# Mutating a minibinder against a bacterial phosphoesterase

The starting design was an 87-residue minibinder, modelled with its fourth strand paired against a strand of a bacterial phosphoesterase and its helix resting on a neighbouring target helix.

Target sequence: MKLGVISDTHGYLHPRIHKLFGDVDEILHAGDIDSDDVLIELRAIAPVTAVRGNMDMYGRVAAHHHLLIHMYEGVRLLMAHDIGLPQNQTRSILEALQLHDPQIVIFGHTHVPYWGYHEHRLYINPGSASKGRQGSAPSVALLHIVNGQITGRHYQLDT

Starting binder sequence: MSLALEIQDGGEGESLEVSNPDTPRRYQLSAYREDGVYSLEVQVVDEDADEEGPPKVLVRFDRALTEAELERVAEVAIRFLEEEAAR

Computed backbone of the complex, before any changes:
């Protein structure tokens, strides 16, 4: 299974995303979509599952869940826009982790790409698809789940 | 919190309103099953919610949960929604 992972689009969708996500089975959006037009454009590529970010105030982007826990090929995944940081998560996220024990945690908000293990869970922030922070370029991620193996990486959108 | 919620087959589940005694907020719990996927949705029903739509959580499972398991999932989801409201 191949998943496109995107966040913090803020009303903008880089043209390279159509190519990078052209063969994914589903797109995961970690919030701050900001515009229904971005959501419509992504749905033309593949099915979209999204969470609501702090900038998703009006229209269809405001109707998303703040927290999703879902199964992909037998792998439990938690997605929320703002979890804090992998090393210092919010109390409610820690309670959800204890109860649901997901193997993957997808988040956004920081605009900083992240791909790393913390306490045997894979944490993924795809970065911001519009504007990175802390010297990062705009980016997305691709995630592959095959026979319980989880692989993937970030892709920069600039050039 | 004690729940009498049952997950129903065919996409339309049972709904239950609960309240947290420590907050004026009310929550709608909806449990349903579609295509072998079991879902619990927890959303705020407070009439003072803003025009952006109610805060909500979705949790999906590959199996039916017991009533005790559903209660635990709902309790944790409600605490998440209360924490989000306090930001």

Binder K56, L58 and R60 made backbone hydrogen bonds with target H66, L67 and I69. Binder V59, F61, R72, V73, V76 and F80 covered a largely hydrophobic target surface including L67, I69, I93, A96, L99 and H100. Nearby, binder R79 and R87 formed salt bridges with target E95 and D82, while binder E83 hydrogen-bonded to target T90 and S92.

Nothing was measured in the lab: all structures were predicted, and each effect was judged from the computed interface. Mutations below are always in the binder, and each variant was compared with the current lead, initially the starting design.

## E52→F + L58→F + D62→E

This variant ranked lower than the starting design. F52 gave up the salt bridge to target R52 and only grazed the target loop around A62. F58 kept leucine's backbone pairing and its packing on target H65 and L68, so the ring found no new partner. E62 sat more closely against target M71, but the set was no improvement.

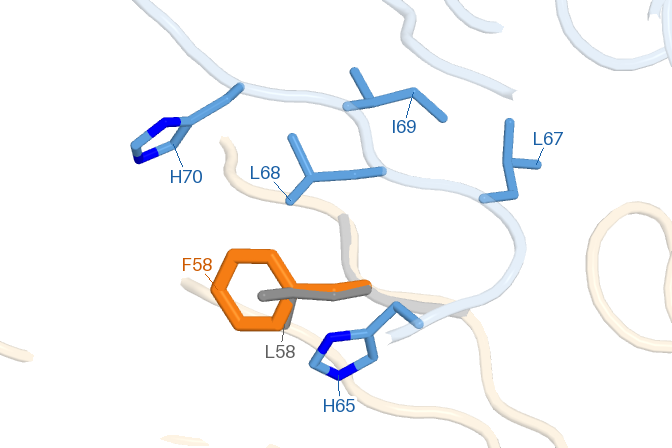
L58→F beside target H65, L68 and I69, with the old side chain in gray, the new one in orange and target residues in blue. Each close-up shows one of several predicted models, with close polar atoms joined by dashes; some don't hold up in repeat predictions, and the text doesn't count them.

## R79→K + F80→M + E83→H

The predicted effect of these helix mutations was strongly negative. The binder could not be placed reliably, leaving only the old contacts to reason from. F80 had lain against target H66, L67, S92 and I93, and flexible methionine may have filled that site poorly. Histidine also lacked the carboxylate with which E83 had engaged target T90 and S92.

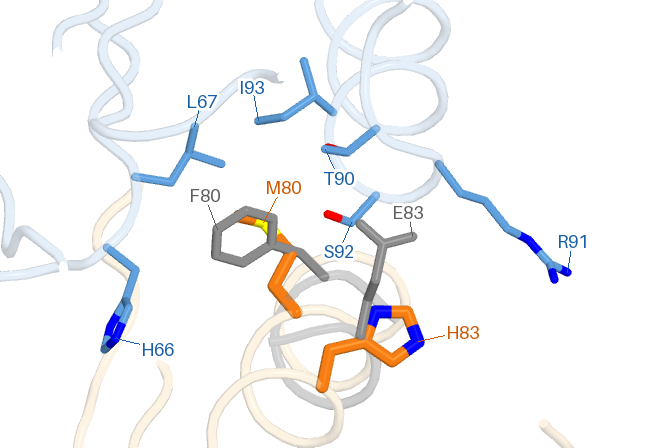
F80→M and E83→H near target L67, T90, S92 and I93.

## K56→Y + V57→K + D62→W + V73→Y

Together these came out far behind in the prediction, with no trustworthy binding mode. V57 had packed on target L67, and V73 on target L99 and H100. Putting a charge at the first site and a large ring at the second could have disrupted both, although the other mutations may have contributed.

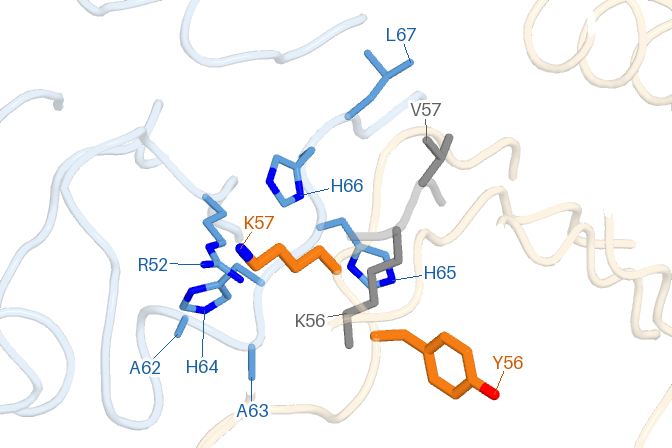
K56→Y and V57→K, laid onto the earlier design's pose, near target A63, H65, H66 and L67.

## V59→I + R72→K + E83→T

The variant underperformed badly in silico. The shorter T83 lost the hydrogen bonds to target T90 and S92 and made one to target E95 instead. I59 missed target H100, K72 scarcely reached target L99, and the unchanged V73 lost both of those partners. New contacts, including binder E84 to target S92, suggested a helix that had shifted out of its original seat.

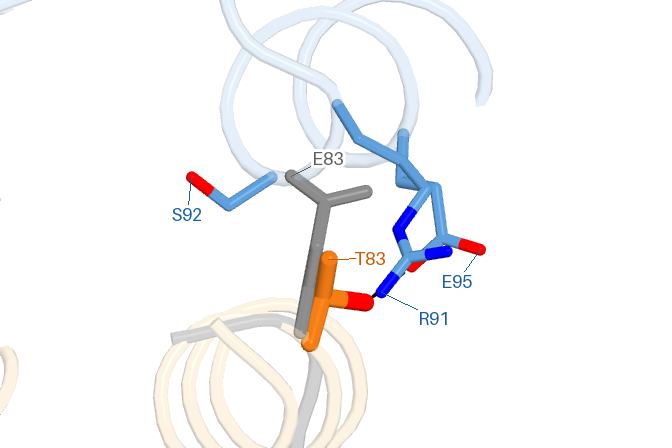
E83→T with target R91, S92 and E95, the old binder laid onto the new pose.

## K56→R + D62→E + V73→D

These mutations ranked much lower. R56 preserved lysine's contacts and E62 again packed on target M71, while binder E52 lost its salt bridge. D73 hydrogen-bonded to target H100 but placed a carboxylate against target L99. The cost of stripping water from that charge was a plausible cause, though not separately tested.

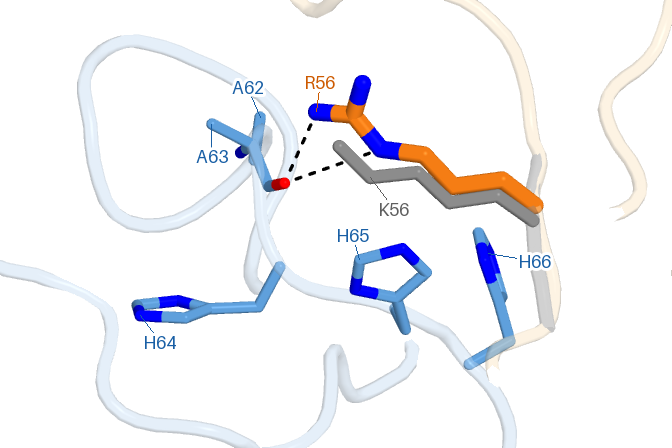
K56→R beside target A63, H65 and H66.

## E51→K + R79→E + E83→Q + R87→Q

Here the predicted effect was negative. E79 replaced the salt bridge to target E95 with a like-charge pairing, and Q87 lost the bridge to target D82. Q83 still hydrogen-bonded to target S92 but not T90, and K51 left target Y58. The result suggested that the helix's original charges suited this surface.

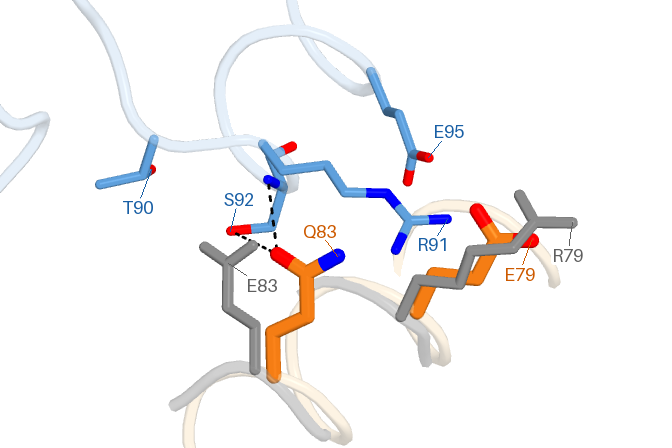
E83→Q and R79→E near target T90, S92 and E95.

## V59→S + R72→F + V76→T

This combination fell far behind in the prediction and gave no dependable placement. V59 had packed on target I69 and H100, and V76 on target E95, A96 and L99. Hydroxyl groups probably suited this mostly nonpolar patch poorly, even with threonine matching valine's shape. The effect of F72 could not be separated out.

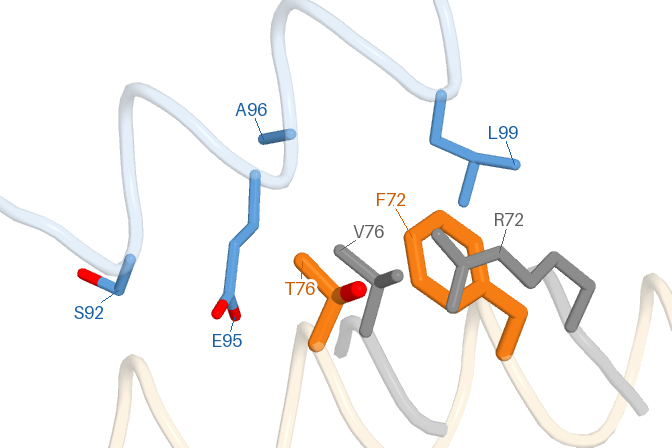
V76→T and R72→F near target E95, A96 and L99.

## E41→R + E51→F + V57→M + F80→H

In silico, these underperformed by a wide margin, and the binder's position was again uncertain. E41 had hydrogen-bonded to target H65, while V57 and F80 had both packed on target L67. A longer methionine and a smaller, more polar histidine may have spoiled that shared fit.

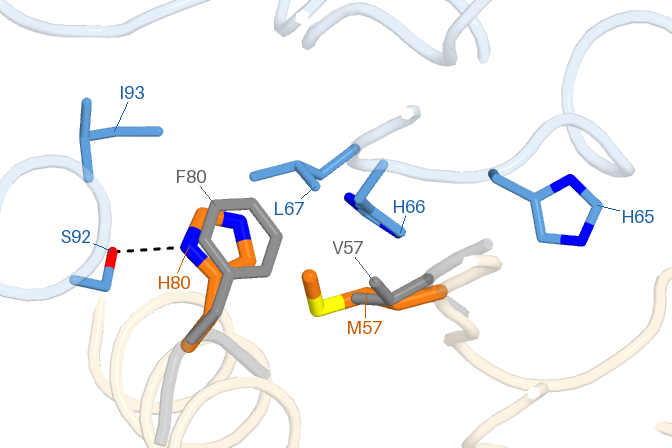
F80→H and V57→M near target H66, L67, S92 and I93.

## D50→Q + E52→Y + L58→H + V59→I

The variant ranked lower than the current lead. H58 kept the strand contacts and added a hydrogen bond to target H70, and I59 retained valine's partners. Y52 traded target R52 and M57 for packing on target Y58, while Q50 stayed clear of the target. These contacts offered no clear explanation for the decline.

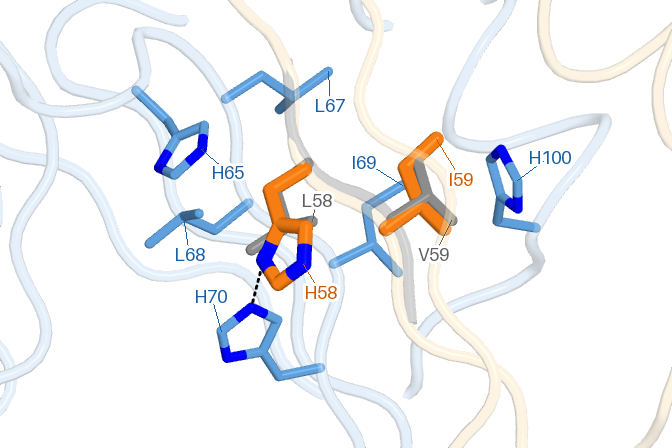
L58→H and V59→I among target H65, L68, I69, H70 and H100.

## G53→F + V59→I + R60→E

This set came out ahead in the prediction and became the current lead. F53 kept the backbone hydrogen bond to target R52 and added packing on target A62 and A63, where glycine had offered no side chain. E60 maintained the strand pairing and gained a hydrogen bond to the backbone of target M71. I59 touched the same residues as valine.

Either new interaction could have helped, but none of the mutations was tested alone. Binder E52 lost its salt bridge here too, so that bridge appeared dispensable.

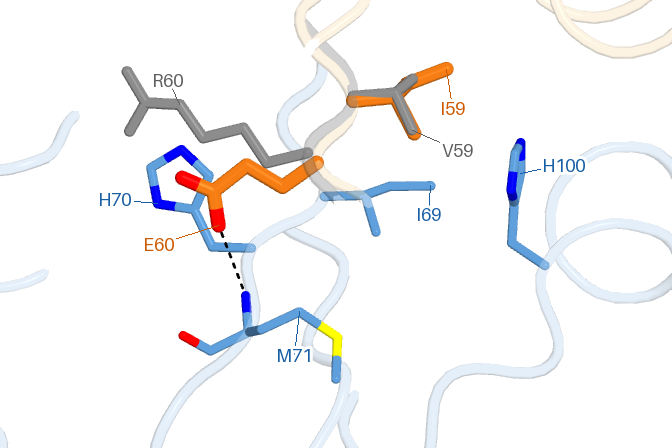
R60→E and V59→I beside target I69, H70, M71 and H100.

## K56→S + E60→H + V76→W + E83→T

Against the new lead, the predicted effect was negative. W76 reached further, adding target L67, H100 and a hydrogen bond to the S92 backbone. However, T83 made no lasting contact, S56 kept only its backbone pairing, and H60 lost the bond to target M71. Binder F80 also slipped off target I93, perhaps crowded by the tryptophan.

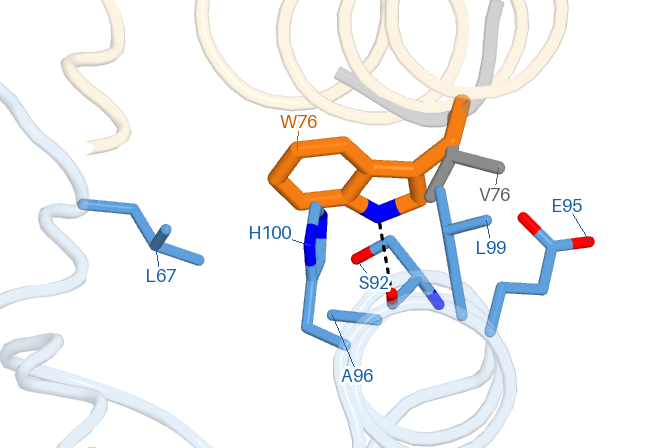
V76→W among target L67, S92, A96, L99 and H100.

## F53→G + K56→R + L58→V

These changes underperformed in silico. Restoring glycine left position 53 without a steady contact, R56 approached the like-charged target R52, and the shorter V58 lost target L68. The binder loop rearranged, with P54 moving onto target A63 and H64, and binder E41 left target H65. This was consistent with a useful F53, without isolating its contribution.

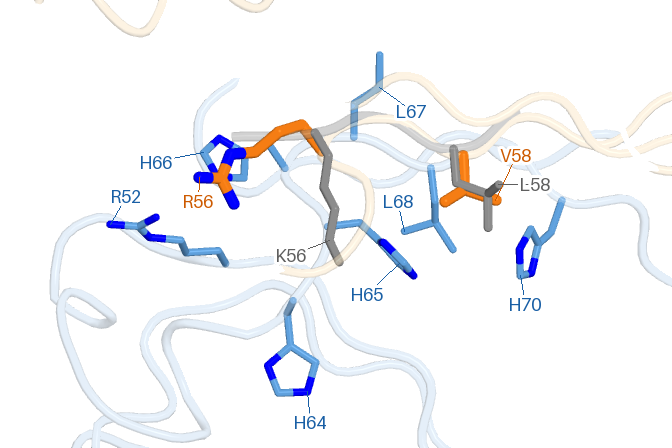
K56→R and L58→V near target R52, H65, H66 and L68.

## G11→P + S19→T + P24→G + Q28→K

This variant outperformed the current lead in silico and replaced it. None of these positions touched the target consistently, before or after mutation. Binder E51 gained a salt bridge to target R52, but the contacts did not show why. An indirect effect on the binder's fold or loop placement was possible.

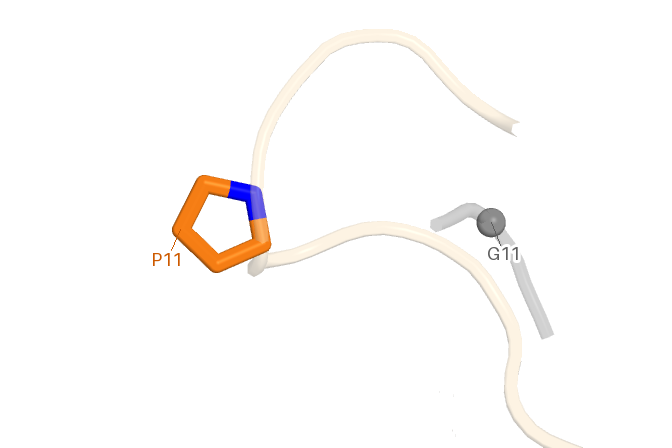
G11→P, the old binder laid onto the new pose, with no target residue close enough to draw.

## E60→T + R79→M + F80→S

The combination came out behind in the prediction. T60 preserved the strand pairing and added a bond to the backbone of target I69. M79 packed on target R91, S92 and E95 but could not form a salt bridge, a role binder R72 took up. S80 merely brushed target L67 and S92, making the lost phenyl ring a likely contributor.

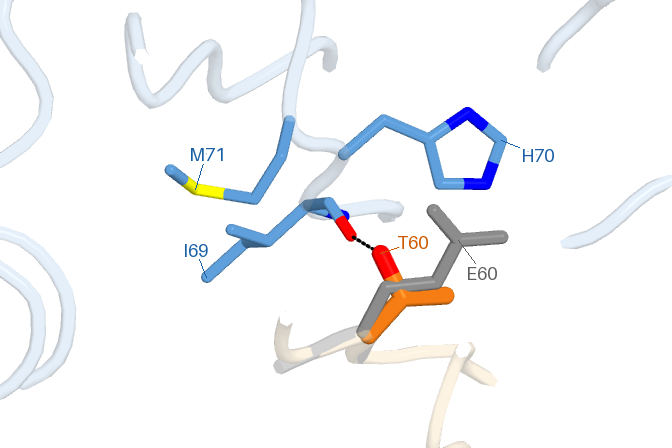
E60→T beside target I69, H70 and M71.

## E60→S + R72→W + F80→Y + E83→R

This variant ranked far lower. R83 formed a salt bridge with target E95, but lost the hydrogen bonds to T90 and S92 and sat close to the positively charged target R91. Y80 lost target H66, S60 lost target H70, and W72 found no partner beyond target L99. The charge reversal was a reasonable suspect, though several contacts changed together.

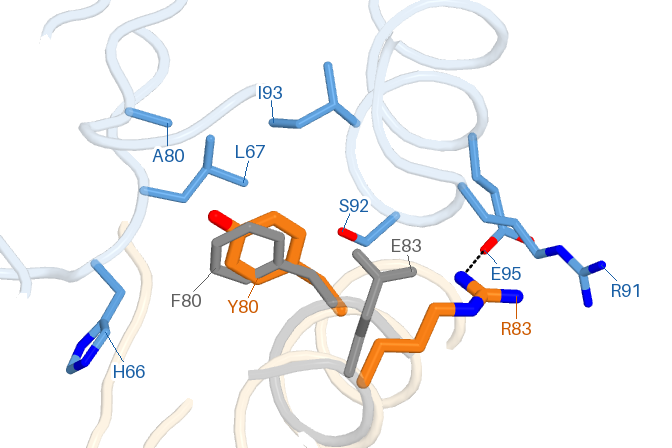
F80→Y and E83→R near target H66, L67, R91, S92 and E95.

## The final design and what this target wants

The best design carried G53→F + V59→I + R60→E together with G11→P + S19→T + P24→G + Q28→K. It ranked higher than the start, and its interface was predicted with confidence.

Final binder sequence: MSLALEIQDGPEGESLEVTNPDTGRRYKLSAYREDGVYSLEVQVVDEDADEEFPPKVLIEFDRALTEAELERVAEVAIRFLEEEAAR

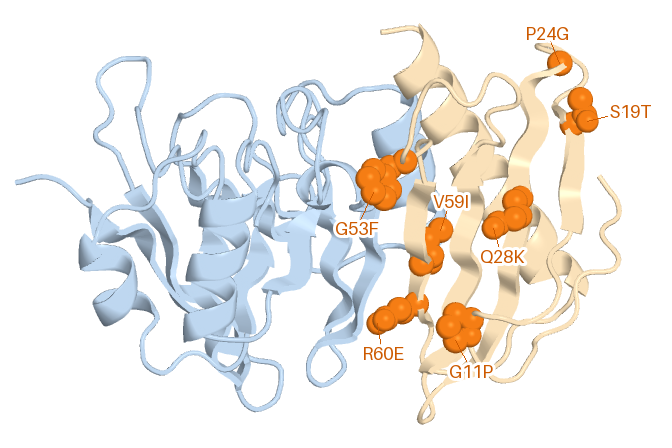
The final complex, with the target in pale blue, the binder in pale orange and side chains that differ from the start as orange spheres.

Because mutations always came in groups, preferences at individual positions remained inferences. The predictions favored a binder strand paired through positions 56, 58 and 60 with target H66, L67 and I69, carrying lysine, leucine and glutamate respectively. They also favored phenylalanine at binder 53, against target A62 and A63.

On the hydrophobic face, the favored binder residues were compact and aliphatic: valine at 57, 73 and 76, and isoleucine or valine at 59. Phenylalanine at 80 covered target L67 and I93, and every variant replacing it fell behind. The same held for binder E83, which engaged target T90 and S92, and binder R79, which paired with target E95. Binder R72 against target L99 and R87 opposite target D82 were also retained.

The predictions argued against polar or oversized side chains on the hydrophobic face, like charges next to target R52, R91 or E95, and giving up established interactions for extra contacts elsewhere.